The target is the sulfur reduction protein DsrE from Lactobacillales.

Target sequence: MNTIFHIDDPRQWPTVRSNLQHMSDWLHHQKMSGQIILLINGEAVSQAVKNATIDLQAVIDQGVQVAVCHHSMTQRGITRPELQPGLTVVPSGVVELALRQHAGFAYIKP

Starting nanobody (VHH) binder, numbered sequentially along the chain: QVQLQESGGGLVQAGGSLRLSCAASGFGGKPEVMGWYRQAPGKEREFVAAINVFGDPVYADSVKGRFTISRDNAKNTVYLQMNSLKPEDTAVYYCAALELDGDEASLYWGQGTQVTVSS

A model of the two together, with the target as the first chain:
Amino acid sequence: MNTIFHIDDPRQWPTVRSNLQHMSDWLHHQKMSGQIILLINGEAVSQAVKNATIDLQAVIDQGVQVAVCHHSMTQRGITRPELQPGLTVVPSGVVELALRQHAGFAYIKP
Amino acid sequence: QVQLQESGGGLVQAGGSLRLSCAASGFGGKPEVMGWYRQAPGKEREFVAAINVFGDPVYADSVKGRFTISRDNAKNTVYLQMNSLKPEDTAVYYCAALELDGDEASLYWGQGTQVTVSS
């Protein structure tokens, strides 16, 4: 089962973190495989930088692929070297969300 | 004027391979995403694969492991290597390109190329 989670509002981080953990635990408990992607766009990209309070390495360590919208970064003057390590950068977050849904991913937003 | 020119379609036996190409012209820059959709008779058009300008691919589950998408940004050309073809892969394959110009998105389609997989 493949799932893409979406965050565009930094105030949603506690809910998104909880949802990612529940999905990861559920797949493990059911002995199911699946990709879990977190797509970060809009204002939420501010939490993908090195000095942010959100630890994305912990999210990656759960088996989540973390993707950041390049367009949202550019709008906010954020460059790739400023990002936490291990992140994937995609050209447009909403396009990535649409493509993943076309590829059969379930879409979850808080 | 934007144009997408597909090539490489044809008739192949099950288990065989084909390589599709799609050359894009008339874009002001590089399309953000290029990809392939397919449509079998009597079915809706379905996603096959796409690749963004950074070279990151996305595949439908039905083709993952058998198909490989790649692009040459200098030529604005996308390729689809189709291996281990099955009769259910028979369809018209359409190239698609997404151009972003500021906040505006434009989706362009090719004319399609027929792929027929015989048993």

All structures and outcomes here are computed predictions, not measurements, and real binding may differ.

Summary for binder phenylalanine 54 to asparagine, in CDR2: a predicted setback. A large aromatic ring gives way to a small polar amide. Neither design is placed reliably on the target, so no particular contact explains the loss. The starting design remains the parent sequence, on which edits are made.

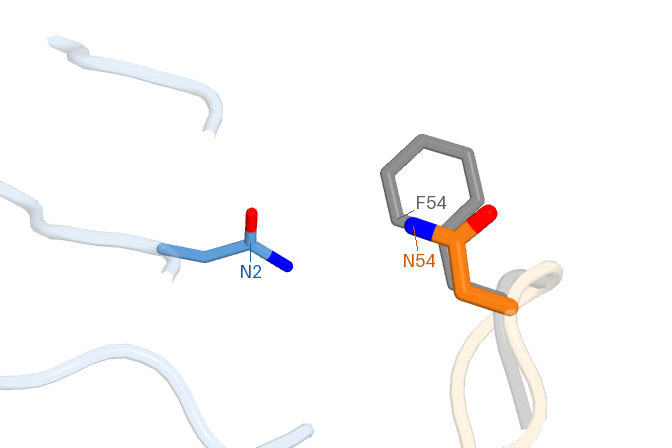
Phenylalanine 54 to asparagine near target Asn2, with the old binder laid onto the new pose, the old side chain gray, the new one orange and the target blue. Dashes in these pictures mark polar contacts in a single prediction; the text goes by what most predictions agree on, which may be fewer bonds.

The binder is changed by phenylalanine 54 to tyrosine, and the prediction is no net effect on binding. Both placements are uncertain, but tyrosine keeps the ring that asparagine lacks, which suggests that aromatic bulk is useful here. The edit is not kept.

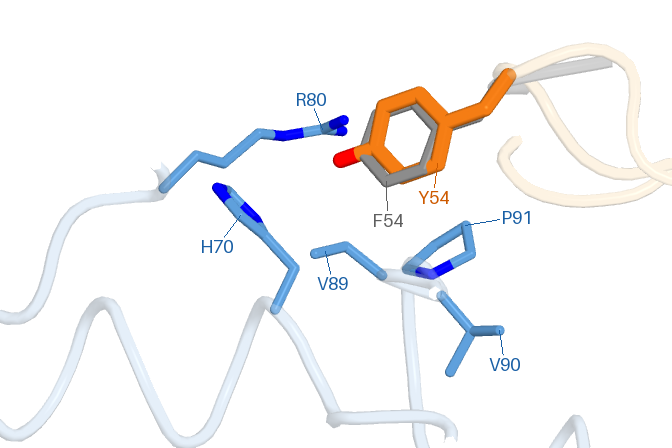
Phenylalanine 54 to tyrosine, with target His70, Arg80, Val89, Val90 and Pro91.

Relative to the parent sequence, the variant with asparagine 52 to valine, in CDR2, is predicted to bind worse. A branched hydrocarbon replaces an amide able to form hydrogen bonds. Without a dependable pose the cause stays open, and Asn52 is retained.

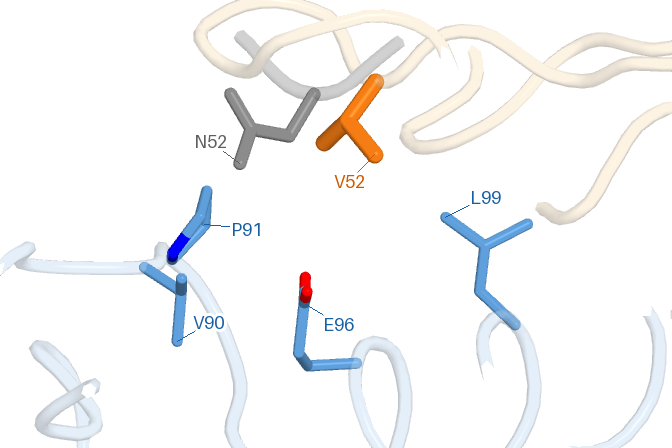
Asparagine 52 to valine, with target Val90, Pro91, Glu96 and Leu99.

For the binder carrying phenylalanine 54 to serine, modelled association is disfavored relative to the parent sequence. There are no trustworthy contacts to compare, though the result again suggests that a small polar group cannot stand in for the ring. Phe54 stays.

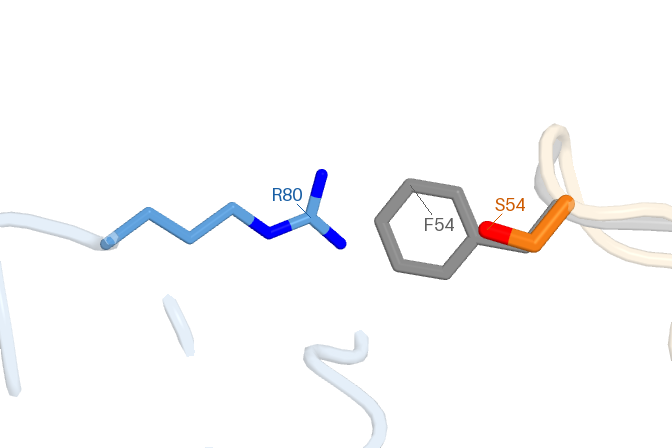
Phenylalanine 54 to serine near target Arg80, with the old binder laid onto the new pose.

Valine 53 to isoleucine together with valine 58 to glutamine, both in CDR2, is expected to make the binder less potent. One edit adds a carbon and the other introduces a polar amide. The binding mode remains unresolved, and neither edit can be blamed alone. Both are dropped.

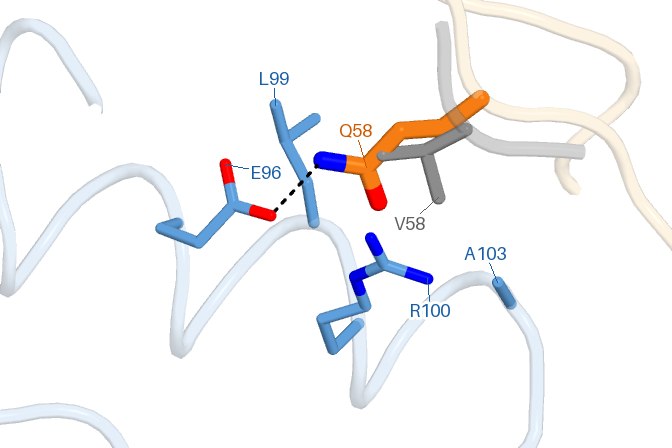
Valine 58 to glutamine, with target Glu96, Leu99, Arg100 and Ala103.

Here the binder carries asparagine 52 to leucine, and it underperforms the parent sequence in predicted binding. The pose is too uncertain to say why, but leucine, like valine, appears to be a poor substitute for the amide. The parent sequence stands.

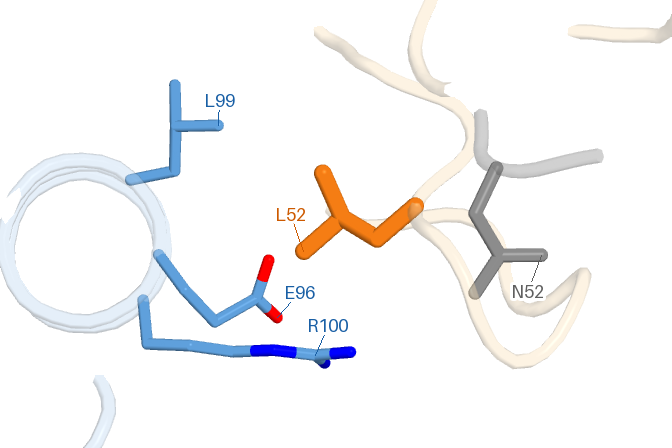
Asparagine 52 to leucine near target Glu96, Leu99 and Arg100, with the old binder laid onto the new pose.

Summary for valine 58 to leucine: a large predicted improvement. With Val58 the binder has no well-defined placement. Now it has one, with Leu58 resting against Leu99, Arg100 and Ala103 on a target helix. Leucine reaches farther than valine and plausibly fills a nonpolar patch that includes the hydrocarbon stem of the arginine. This variant becomes the parent sequence.

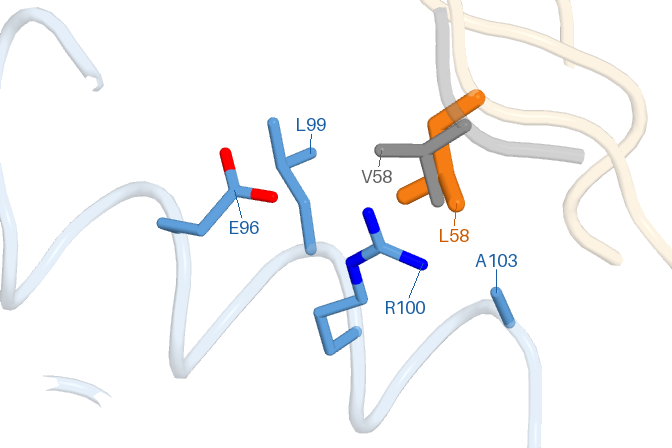
Valine 58 to leucine, with target Glu96, Leu99, Arg100 and Ala103.

The binder, now carrying Leu58, is changed by phenylalanine 54 to asparagine. What follows is a severe impairment of predicted binding. In the parent sequence, the ring lies against target His70, Val89, Val90 and Pro91. A small amide probably cannot cover this largely nonpolar surface, and the variant loses its defined pose. Phe54 is kept.

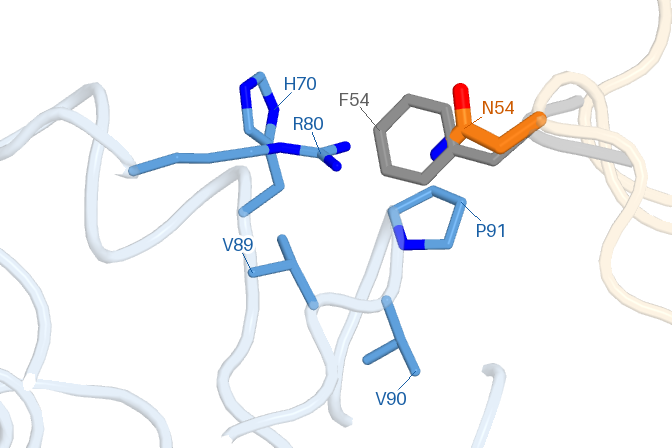
Phenylalanine 54 to asparagine, laid onto the earlier design's pose, with target His70, Arg80, Val89, Val90 and Pro91.

Relative to the parent sequence, the variant with leucine 107 to isoleucine, in CDR3, is expected to bind about the same. Neither isomer touches the target consistently, so moving the branch point probably leaves the interface alone. The edit is not carried forward.

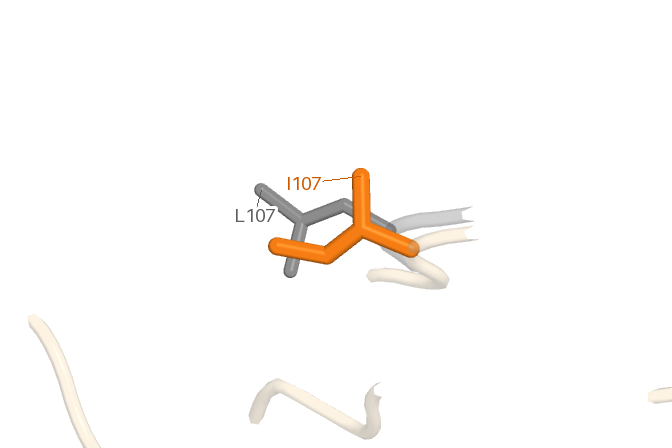
Leucine 107 to isoleucine, with no target residue close enough to draw.

For the binder carrying asparagine 52 to arginine and phenylalanine 54 to asparagine, computed association is strongly disfavored. In the parent sequence, Asn52 and Phe54 both meet target Pro91, and the ring also covers target His70, Val89 and Val90. The variant cannot be placed with confidence. Removing the ring is very costly by itself, so this pair does not reveal the effect of arginine. Neither edit is kept.

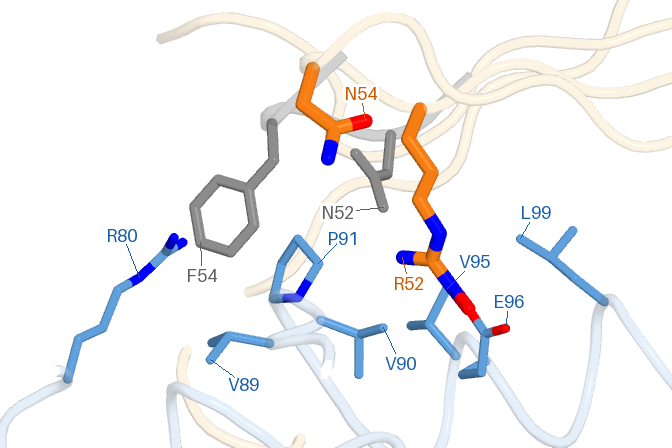
Asparagine 52 to arginine and phenylalanine 54 to asparagine, with target residues including Val89, Val90 and Pro91.

Valine 33 to alanine, in CDR1, combined with asparagine 52 to arginine, is predicted to render the binder far less potent. Before the edits, binder Val33 contacts target Leu99 and binder Asn52 contacts target Pro91. Afterward, no reliable pose remains. Alanine may leave a gap in the nonpolar packing, but its share of the loss is unknown. Both edits are discarded.

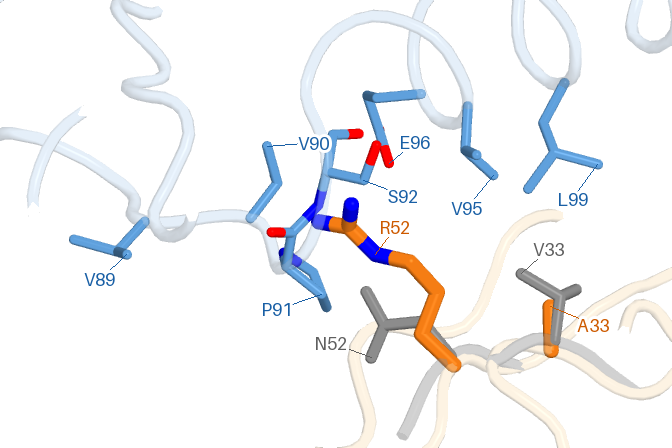
Valine 33 to alanine and asparagine 52 to arginine, laid onto the earlier design's pose, with target residues including Pro91, Val95 and Leu99.

This variant carries asparagine 52 to arginine alone, and it falls far short of the parent sequence in modelled binding. The compact amide sits against target Pro91, whereas the long, charged arginine leaves the placement uncertain. With the earlier valine and leucine results, this suggests that both the size and the polarity of asparagine matter. Asn52 stays.

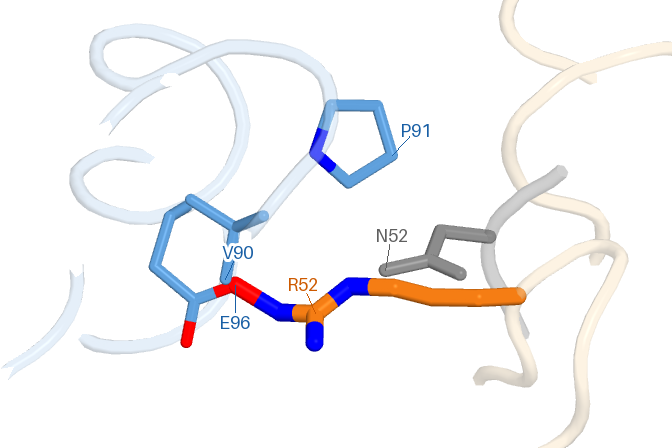
Asparagine 52 to arginine, with target Val90, Pro91 and Glu96.

Summary for glutamate 32 to histidine, in CDR1: a large predicted setback. Glu32 only grazes target Pro91 and Ser92, yet exchanging its carboxylate for an imidazole ring costs the binder its defined pose. Such light contact does not explain the size of the loss, although charge or loop shape could contribute. Glu32 is retained.

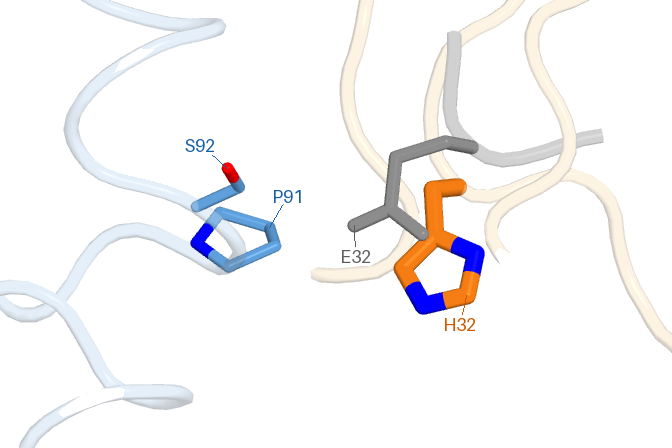
Glutamate 32 to histidine, with target Pro91 and Ser92.

The binder is changed by lysine 30 to isoleucine, in CDR1, with no net effect on predicted binding. Neither side chain makes lasting contact with the target, which may be why trading a positive charge for a hydrocarbon matters so little. The parent sequence is unchanged.

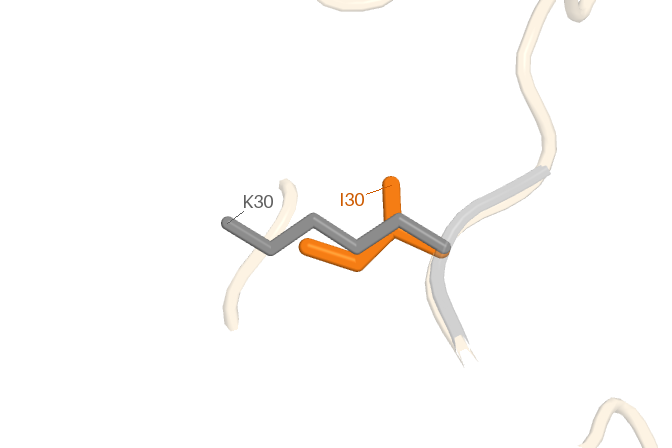
Lysine 30 to isoleucine, with no target residue close enough to draw.

Relative to the parent sequence, the variant with aspartate 56 to asparagine in CDR2 and leucine 98 to isoleucine in CDR3 is predicted to bind better. Asp56 brushes target Val89, and the neutral Asn56 lightly touches both Thr88 and Val89. Binder residue 98 rests on target Val95 before and after.

Elsewhere, binder Leu100 gains packing against target Pro91 and Ser92, and binder Asp103 forms a hydrogen bond to target His71, while binder Val53 loses its packing on Pro91. The benefit may come from a better-seated CDR3, but it cannot be assigned to either edit alone. Both enter the parent sequence.

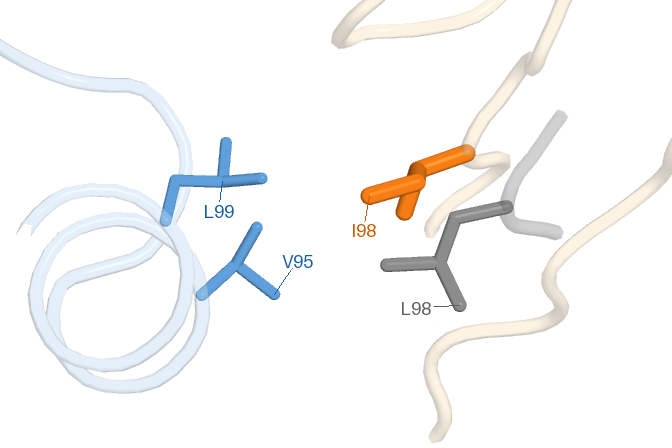
Leucine 98 to isoleucine, with target Val95 and Leu99.

For the binder carrying alanine 105 to leucine, in CDR3, predicted association is disfavored relative to the parent sequence. Ala105 hardly reaches target Val95, whereas Leu105 presses against it, and binder Val53 regains target Pro91. However, binder Leu100 loses target Pro91 and Ser92, and the hydrogen bond from binder Asp103 to target His71 disappears. The added bulk seems to shift CDR3 away from more useful contacts, and the edit is dropped.

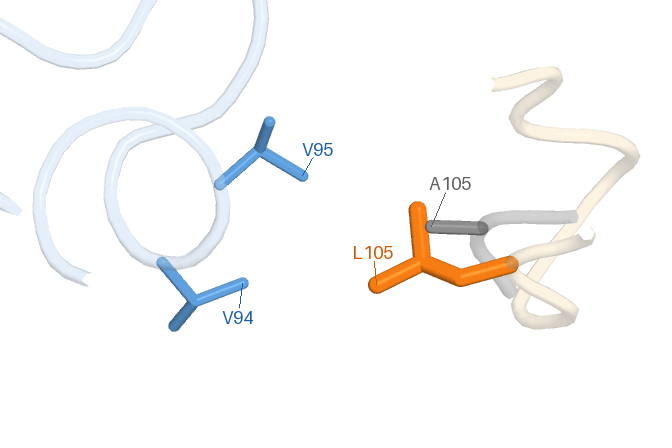
Alanine 105 to leucine, with target Val94 and Val95.

Asparagine 52 to arginine, made on the updated parent sequence, is expected to leave the binder far less potent. Asn52 still lies against target Pro91, and arginine again yields no dependable pose. The added CDR3 contacts apparently cannot offset a poor fit here, so Asn52 is kept.

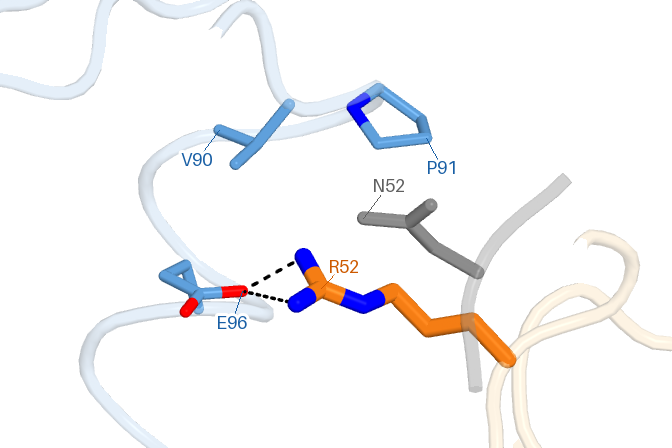
Asparagine 52 to arginine, with target Val90, Pro91 and Glu96.

The best design overall carries valine 58 to leucine, aspartate 56 to asparagine and leucine 98 to isoleucine. It is predicted to bind far better than the starting design, with moderate confidence in the modelled interface.

Final sequence: QVQLQESGGGLVQAGGSLRLSCAASGFGGKPEVMGWYRQAPGKEREFVAAINVFGNPLYADSVKGRFTISRDNAKNTVYLQMNSLKPEDTAVYYCAAIELDGDEASLYWGQGTQVTVSS

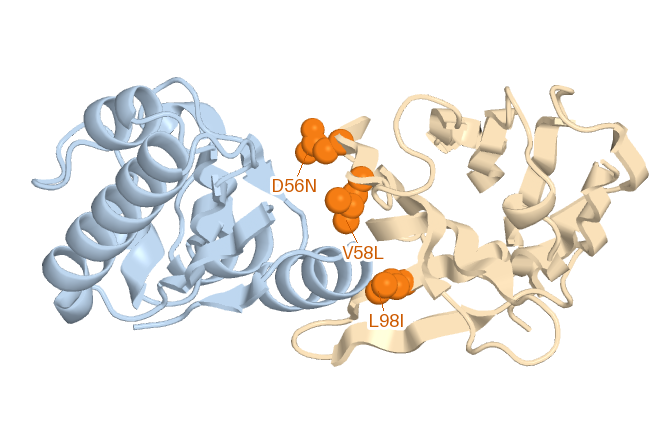
The whole final complex, with the target pale blue, the binder pale orange and the side chains that differ from the start as orange spheres.

The predictions favor a binder that covers two neighboring, largely nonpolar areas of DsrE. On the helix, binder Leu58 meets target Leu99, Arg100 and Ala103, where its longer aliphatic side chain is much preferred to valine. Binder Val33 and Ile98 add packing on target Leu99 and Val95, respectively. From the binder's framework, Phe47 lies against target His102 and Ala103, and Tyr37 both contacts and hydrogen bonds to His102.

Around target Val89 to Ser92, the predictions favor an aromatic ring at binder position 54, a compact asparagine at 52 and glutamate at 32. They also favor binder Asn56 and Ile98 as a pair, with a CDR3 that sets Leu100 on the target's Pro91 loop and brings Asp103 to target His71, and with position 105 kept small.

The edits to avoid are small polar residues at binder position 54, valine, leucine or arginine at 52, histidine at 32 and leucine at 105. Isoleucine at 30 or 107, neither in steady contact with the target, offers no predicted gain.